Side-chain swaps in an antibody against a HicB-like antitoxin

The target is a bacterial HicB-like antitoxin domain-containing protein: MRYQVKLNKIDQVYAIWCPALPGCWTVGDSEQEALDKIKYVIKDHLEGLDGLTKNAEFYYIEVK

The starting antibody Fv, its heavy (HC) and light (LC) chains each numbered sequentially: VH: QVQLVQSGAEVKKPGASVKVSCKASGYSSTGHYLNWVRQATGQGLEWMGGMIAALGLEGYAQKFQGRVTMTTNTAISTAYMELSSLRSEDTAVYYCVRRLLSNLVGRRSKDNIPWGQGTLVTVSS VL: QSVLTQPPSASGTPGQRVTISCSGSSSNIGIDIDSWYQQLPGTAPKLLIYSENKRASGVPDRFSGSKSGTSASLAIGGLQSEDEADYYCAAKGFSPPWLAVFGGGTRLTVL

Structure prediction before any mutation:
């Protein structure tokens, strides 16, 4: 699964977040460190969602 | 130097919500990592959460997840902390605290960490 | 309950040296004790020590910090009556790095 992430440099620190997954963000001392760290944050978030959605109904919608 | 001025004391009933404000004055406006810390009478300091003000990215202590919301109005350099479903044990002084993003990545900074004056929230029947 | 353990109280007489400990435990969060705060009665806390052992601006050099492994110490030499306060250690998280935690606090009495 691929997720879009956004990265912004503020005061020589790289803040990175996944807009599709609220609360999934971290910071790194370099662009590469931020990219590496956000992968683990996303993985942990998805494992939490698995617990919450195992009984949810699934729907598919088209967005134009 | 940065100064943080908080809203005044509040008295609330159990089950209500409270929203405390924290206005920053001074210079640099980017790179702020605003934190909220509370202290019940005669008790220690308890970190509630923090937010990158410029980006609106928040993180909360597990204990407060689901009850706390942190927001900003950057036009007036003001941060807010809202705590819902109040209980008597939420009676505390609430502080806003400015940290820097460099602290989050382990870079050392000699900068002061300014604290607001505190806002007493009393929850009683 | 705090994951950072401090003695609840400490005492000394003027001129003495007092040491306040702060012990972390290994945890799922991974924490790094990096700072100490002083809280005088009726006031907001203020930073004393950052980066484990560096004094914040305006802090007298009789205050010193040190760290060894998961433990840290604040030492106050030449104890003075105005040093009577509550002292807190604090740590930052590694993952997530925005997490913070305080020790339970130590009340220092100057006798």

Every binding outcome here is computed from structures that are themselves predicted, and nothing is measured.

1. Q: Is it true that alanine in place of HC Ile52, asparagine in place of HC Gly59, tryptophan in place of HC Leu101 and leucine in place of HC Ser102 would leave binding unaffected?

A: No, predicted binding drops, so the starting design remains the running best. HC Ile52 originally rests against the target's Trp25, and HC Leu101 against its Ile10 and Val13; the other two only graze the target. The candidate cannot be placed reliably, so contacts do not explain the loss.

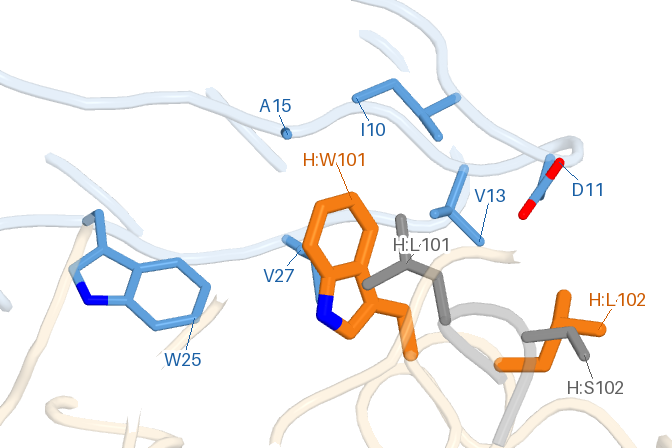
Tryptophan at HC 101 and leucine at HC 102 near target Ile10, Val13 and Trp25, with old side chains gray, new ones orange and target residues blue. Only one of the repeated predictions is pictured each time, with dashes for its possible hydrogen bonds; the text counts only contacts that most of the models share.

2. Q: Would leucine in place of HC Val105 and arginine in place of LC Pro96 help or hurt the interaction?

A: Help, the prediction says, and this becomes the running best. The longer HC Leu105 keeps valine's contacts with target Val13, Val27, Gly28 and Asp29. LC Arg96 reaches target Val41, where proline had no lasting contact. The binder repositions, and LC Ser95 gains a backbone hydrogen bond to target Thr26. Either swap could be responsible.

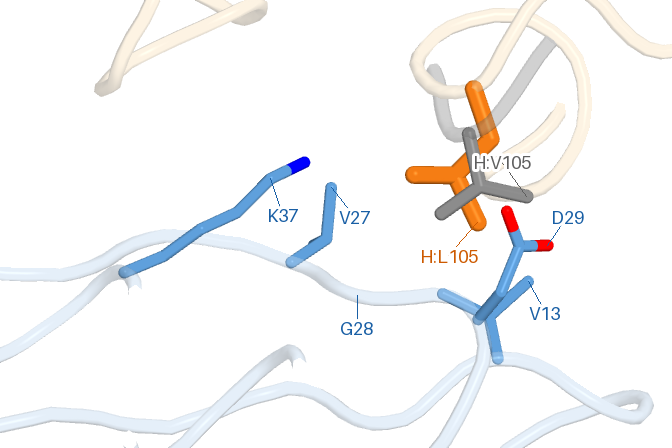
Leucine at HC 105 beside target Val13, Val27, Gly28 and Asp29.

3. Q: How does a candidate with arginine in place of HC Tyr33 and glutamine in place of HC Leu55 bind, compared with the running best?

A: It is predicted to bind far more weakly. HC Tyr33 lies against target Trp25, and HC Leu55 against target Asn8, Ile10 and Trp17. No dependable pose emerges after the swaps, though charged and polar replacements plausibly suit this largely oily surface poorly.

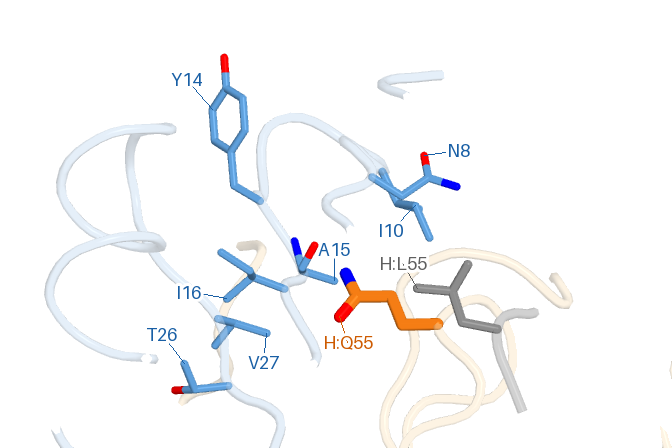
Glutamine at HC 55, laid onto the earlier pose, near target Asn8, Ile10 and Ala15.

4. Q: With asparagine in place of HC Arg107 and valine in place of LC Ser95, how does the candidate stack up against the running best?

A: Roughly level in predicted binding, and neither swap is kept. HC 107 loses its salt bridge to target Asp29 and its hydrogen bond to the target's Gln12 backbone. LC Val95 retains the backbone bond to target Thr26 and adds packing against the helix residues Tyr40 and Val41. Gain and loss may cancel, or both may be minor.

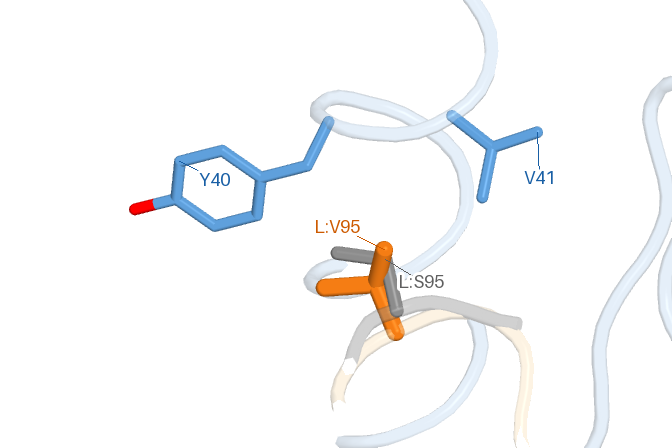
Valine at LC 95 beside target Tyr40 and Val41.

5. Q: True or false: aspartate in place of HC Leu55 and lysine in place of HC Arg107 make a weaker binder.

A: True, predicted binding is much weaker. HC Asp55 gains a hydrogen bond to target Asn8 and a salt bridge to target Lys64, but leaves Ile10 as the pose shifts. HC Lys107 still pairs with target Asp29, though it loses Gln12. Since candidate 4 tolerates a greater loss at HC 107, the likelier problem is a charge against a hydrophobic patch.

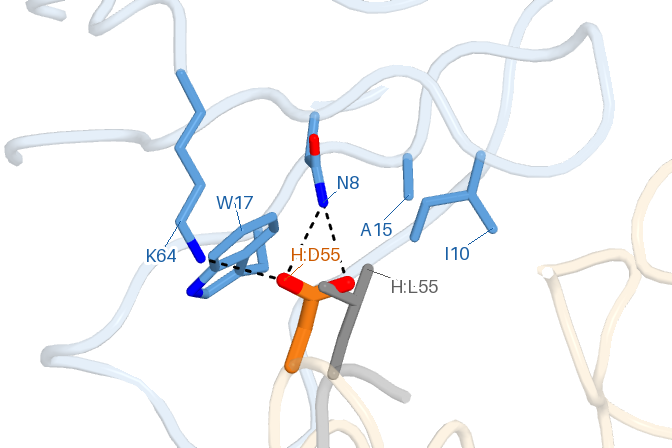
Aspartate at HC 55 among target Asn8, Ile10, Trp17 and Lys64.

6. Q: Is it true that valine in place of HC Ser102 and leucine in place of HC Arg107 would leave binding unaffected?

A: Yes, the prediction is essentially unchanged, and the running best stands. HC Val102 settles against target Val13, which serine only brushes. HC Leu107 gives up both of arginine's polar links. Again the salt bridge to target Asp29 looks dispensable, although new packing could be compensating.

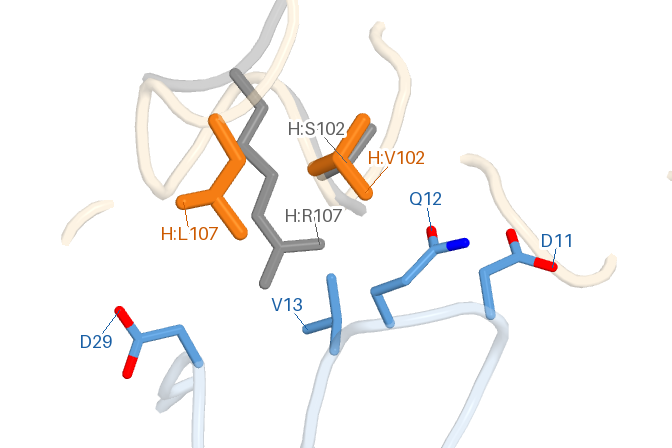
Leucine at HC 107 and valine at HC 102 near target Gln12, Val13 and Asp29.

7. Q: Would leucine in place of LC Ile31, serine in place of LC Pro97, histidine in place of LC Trp98 and proline in place of LC Leu99 help or hurt?

A: Hurt, by a large predicted margin. LC Trp98 both packs against target Trp25 and hydrogen-bonds to its backbone; histidine does neither. LC Ser97 meets target Asp44, while LC 31 and 99 stay out of contact. The binder moves, losing the contacts of LC Ser95 and Arg96. Losing tryptophan may matter, but moving a proline could also reshape this loop, CDR-L3.

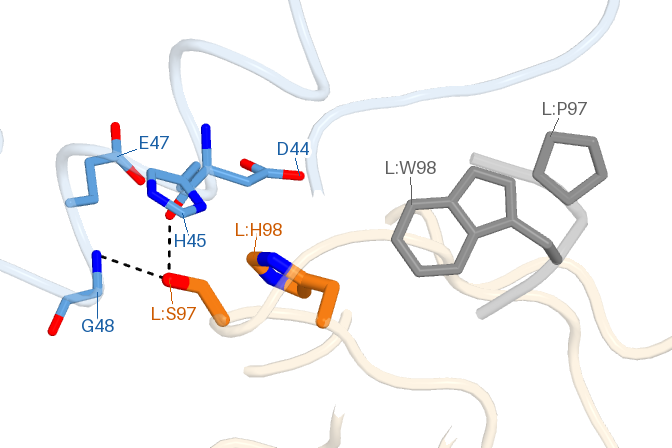
Serine at LC 97 and histidine at LC 98 with target Asp44 and His45, the old binder laid onto the new pose.

8. Q: Describe how a candidate with proline in place of HC Leu57 and aspartate in place of LC Ser95 binds, compared with the running best.

A: It is expected to bind more weakly. HC Pro57 still touches target Trp17 and Trp25, and LC Asp95 keeps the backbone bond to target Thr26. However, neighbouring HC Glu58 loses its backbone bond to Trp25. Proline may distort the loop, or aspartate may suit its mostly nonpolar surroundings poorly.

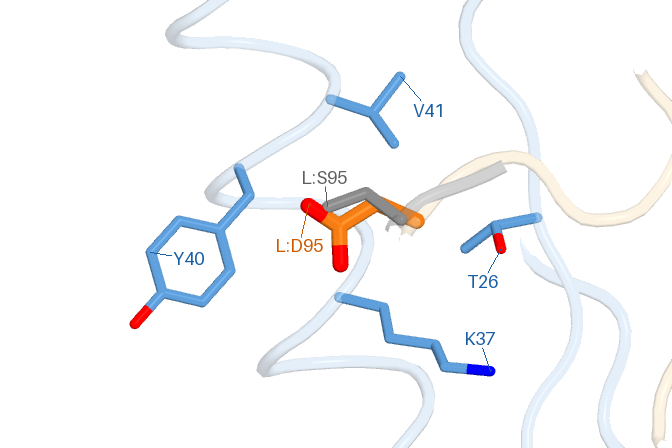
Aspartate at LC 95 near target Thr26, Lys37, Tyr40 and Val41.

9. Q: How does valine in place of HC Ile52, with tyrosine in place of LC Ser95, stack up against the running best?

A: Ahead of it in the prediction, and both swaps carry forward. HC Val52 preserves the contact with target Trp25. LC Tyr95 keeps the bond to target Thr26 and adds packing against Lys37 and Tyr40, a surface that suits a broad ring. Elsewhere, HC Leu101 and Ser102 take over from HC Gly31 in hydrogen-bonding to target Asp11. Neither swap can be credited alone.

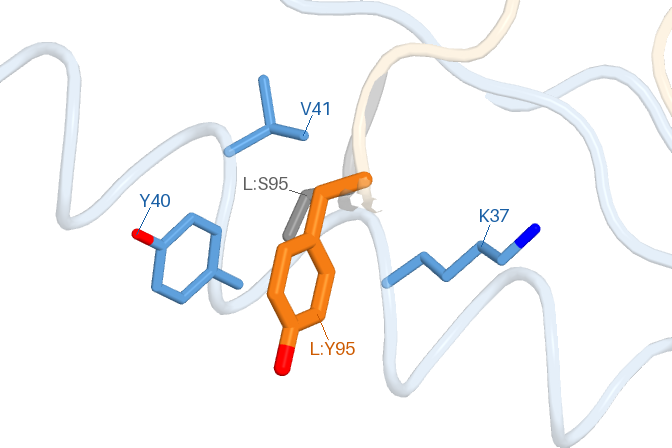
Tyrosine at LC 95 beside target Lys37, Tyr40 and Val41.

10. Q: True or false: lysine in place of HC Gly31, glycine in place of HC Leu57, threonine in place of HC Ser102 and valine in place of LC Tyr95 weaken binding.

A: True, and the predicted drop is large. HC Lys31 gains a salt bridge to target Asp11, but HC Thr102 loses serine's hydrogen bonds there. HC Gly57 has no side chain to cover target Trp17 and Trp25, and the HC Glu58 backbone bond disappears again. LC Val95 keeps tyrosine's partners, so the heavy-chain losses seem the likelier cause.

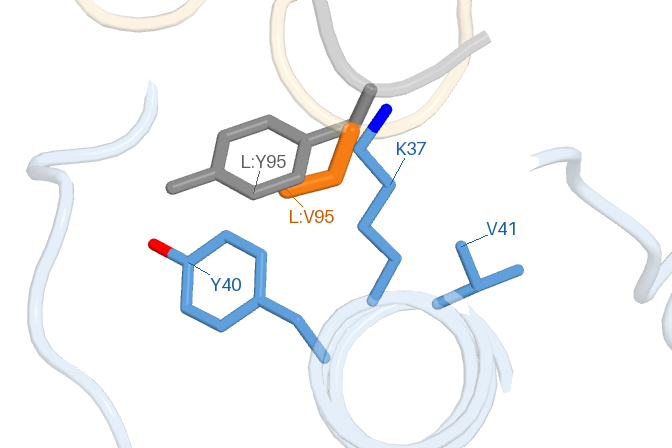
Valine at LC 95 with target Lys37, Tyr40 and Val41.

11. Q: Is it true that threonine in place of HC Glu58 and phenylalanine in place of LC Trp98 would leave binding unaffected?

A: No, modelled binding falls, and the swaps are dropped. The pose shifts, but HC Thr58 keeps the backbone bond to target Trp25. LC Phe98 still packs against that residue, yet lacks tryptophan's ring NH and loses the hydrogen bond to its backbone, a plausible reason for the fall.

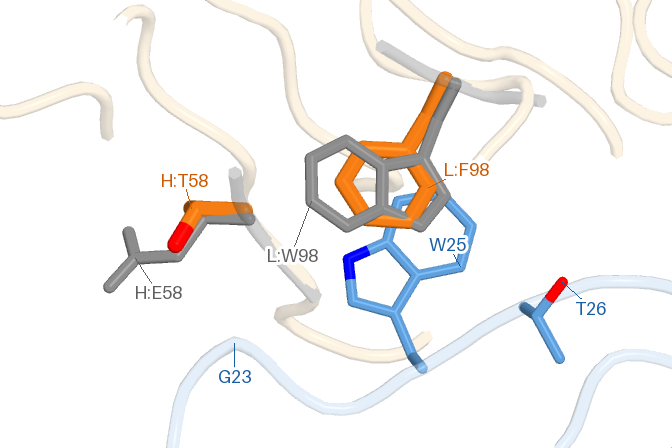
Phenylalanine at LC 98 and threonine at HC 58 near target Gly23, Trp25 and Thr26.

12. Q: Would threonine in place of both HC Ser28 and HC Leu100, aspartate in place of LC Glu52 and lysine in place of LC Phe94 help or hurt?

A: They are predicted to help, giving a new running best. HC Thr100 hydrogen-bonds to target Asp11, which leucine only grazes, and HC Leu104 gains contact with target Trp25. The other swapped positions make little or no contact before or after. A hydroxyl suits the acidic Asp11, making HC Thr100 the likeliest contributor, though it is not tested alone.

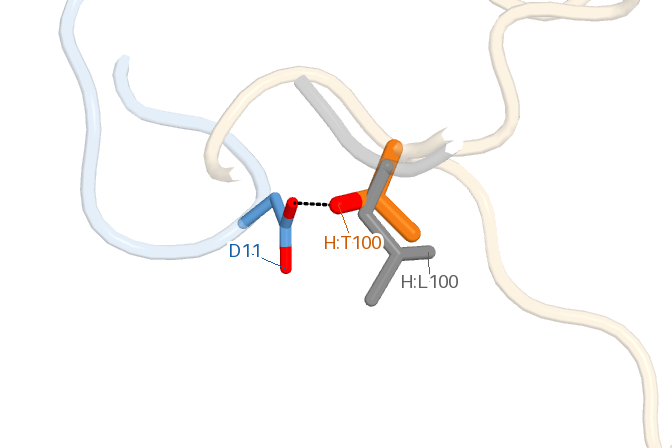
Threonine at HC 100 beside target Asp11.

13. Q: Compared with the running best, how does a candidate bind with phenylalanine in place of both HC Leu55 and HC Leu57, isoleucine in place of HC Glu58 and aspartate in place of LC Tyr95?

A: Far more weakly, according to the prediction. The contacts scarcely explain this: HC Phe55 loses target Asn8, HC Phe57 adds target Ala15, and the other two keep their partners. The rings may fit less well than leucines, and aspartate at LC 95 also appears in the weaker candidate 8.

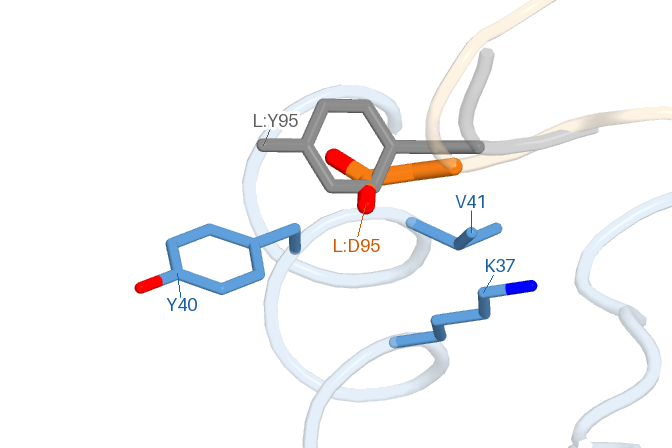
Aspartate at LC 95 beside target Lys37, Tyr40 and Val41.

14. Q: How does leucine in place of LC Tyr95, with valine in place of LC Arg96, stack up against the running best?

A: About level as modelled, so nothing is adopted. LC Leu95 holds on to target Thr26 and Tyr40. LC Val96 still packs against target Val41 but loses the salt bridge that arginine by now makes with Asp44. Heavy-chain bonds to target Asp11 also rearrange. Nonpolar contact with the helix appears sufficient here.

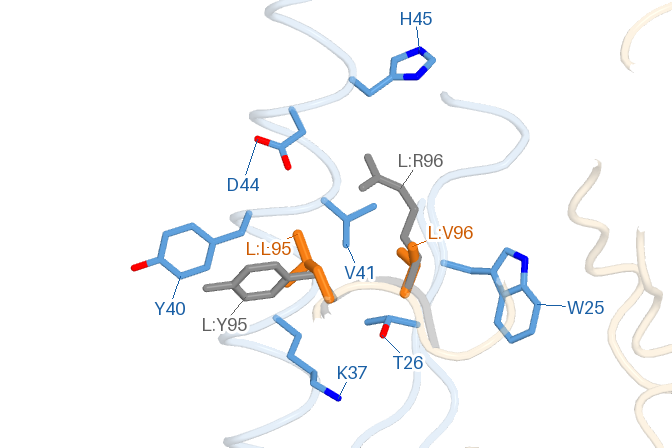
Leucine at LC 95 and valine at LC 96 near target Thr26, Tyr40, Val41 and Asp44.

15. Q: True or false: phenylalanine in place of LC Trp98 and threonine in place of LC Ala100 make a weaker binder.

A: True, it is predicted to be weaker and is set aside. LC 100 has no lasting target contact either way. LC Phe98 again keeps the packing on target Trp25 but loses the hydrogen bond. Together with candidate 11, this suggests that an aromatic ring alone is not enough.

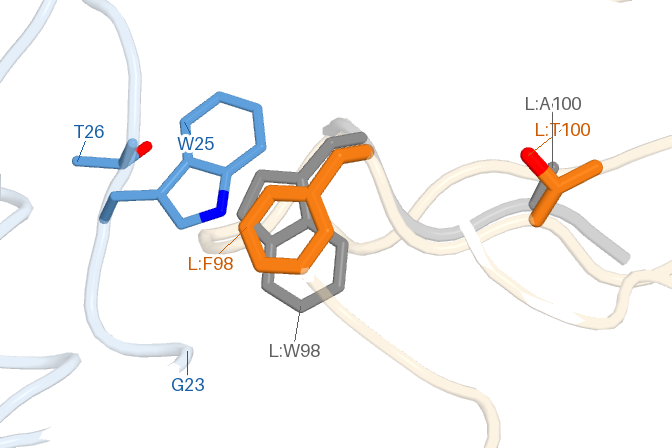
Phenylalanine at LC 98 and threonine at LC 100 with target Gly23, Trp25 and Thr26.

The best design overall is candidate 12, which accumulates the swaps of candidates 2, 9 and 12. It is predicted to bind far better than the start, with moderate confidence in the modelled interface.

Its sequence: VH: QVQLVQSGAEVKKPGASVKVSCKASGYTSTGHYLNWVRQATGQGLEWMGGMVAALGLEGYAQKFQGRVTMTTNTAISTAYMELSSLRSEDTAVYYCVRRTLSNLLGRRSKDNIPWGQGTLVTVSS VL: QSVLTQPPSASGTPGQRVTISCSGSSSNIGIDIDSWYQQLPGTAPKLLIYSDNKRASGVPDRFSGSKSGTSASLAIGGLQSEDEADYYCAAKGKYRPWLAVFGGGTRLTVL

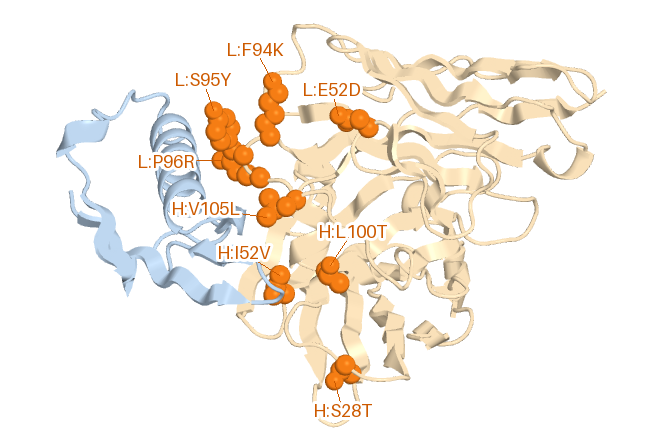
The final complex, target pale blue and binder pale orange, with side chains that differ from the start as orange spheres.

The predictions favor a binder that surrounds the target's Trp25 and covers the nearby hydrophobic strands. That means keeping HC Tyr33, a branched nonpolar residue at HC 52, leucines at HC 55 and 57 over target Ile10 and Trp17, and LC Trp98 for both packing and hydrogen bonding. HC Leu101, Leu104 and Leu105 extend this cover to target Val13 and Val27. Small hydroxyl side chains at HC 100 and 102 suit target Asp11, while tyrosine or leucine at LC 95 and arginine or valine at LC 96 suit the helix at Tyr40 and Val41.

The salt bridges to target Asp29 and Asp44 look optional. The predictions argue against replacing HC Leu55, HC Leu57 or LC Trp98, and against aspartate at LC 95, although each is tested only alongside other swaps.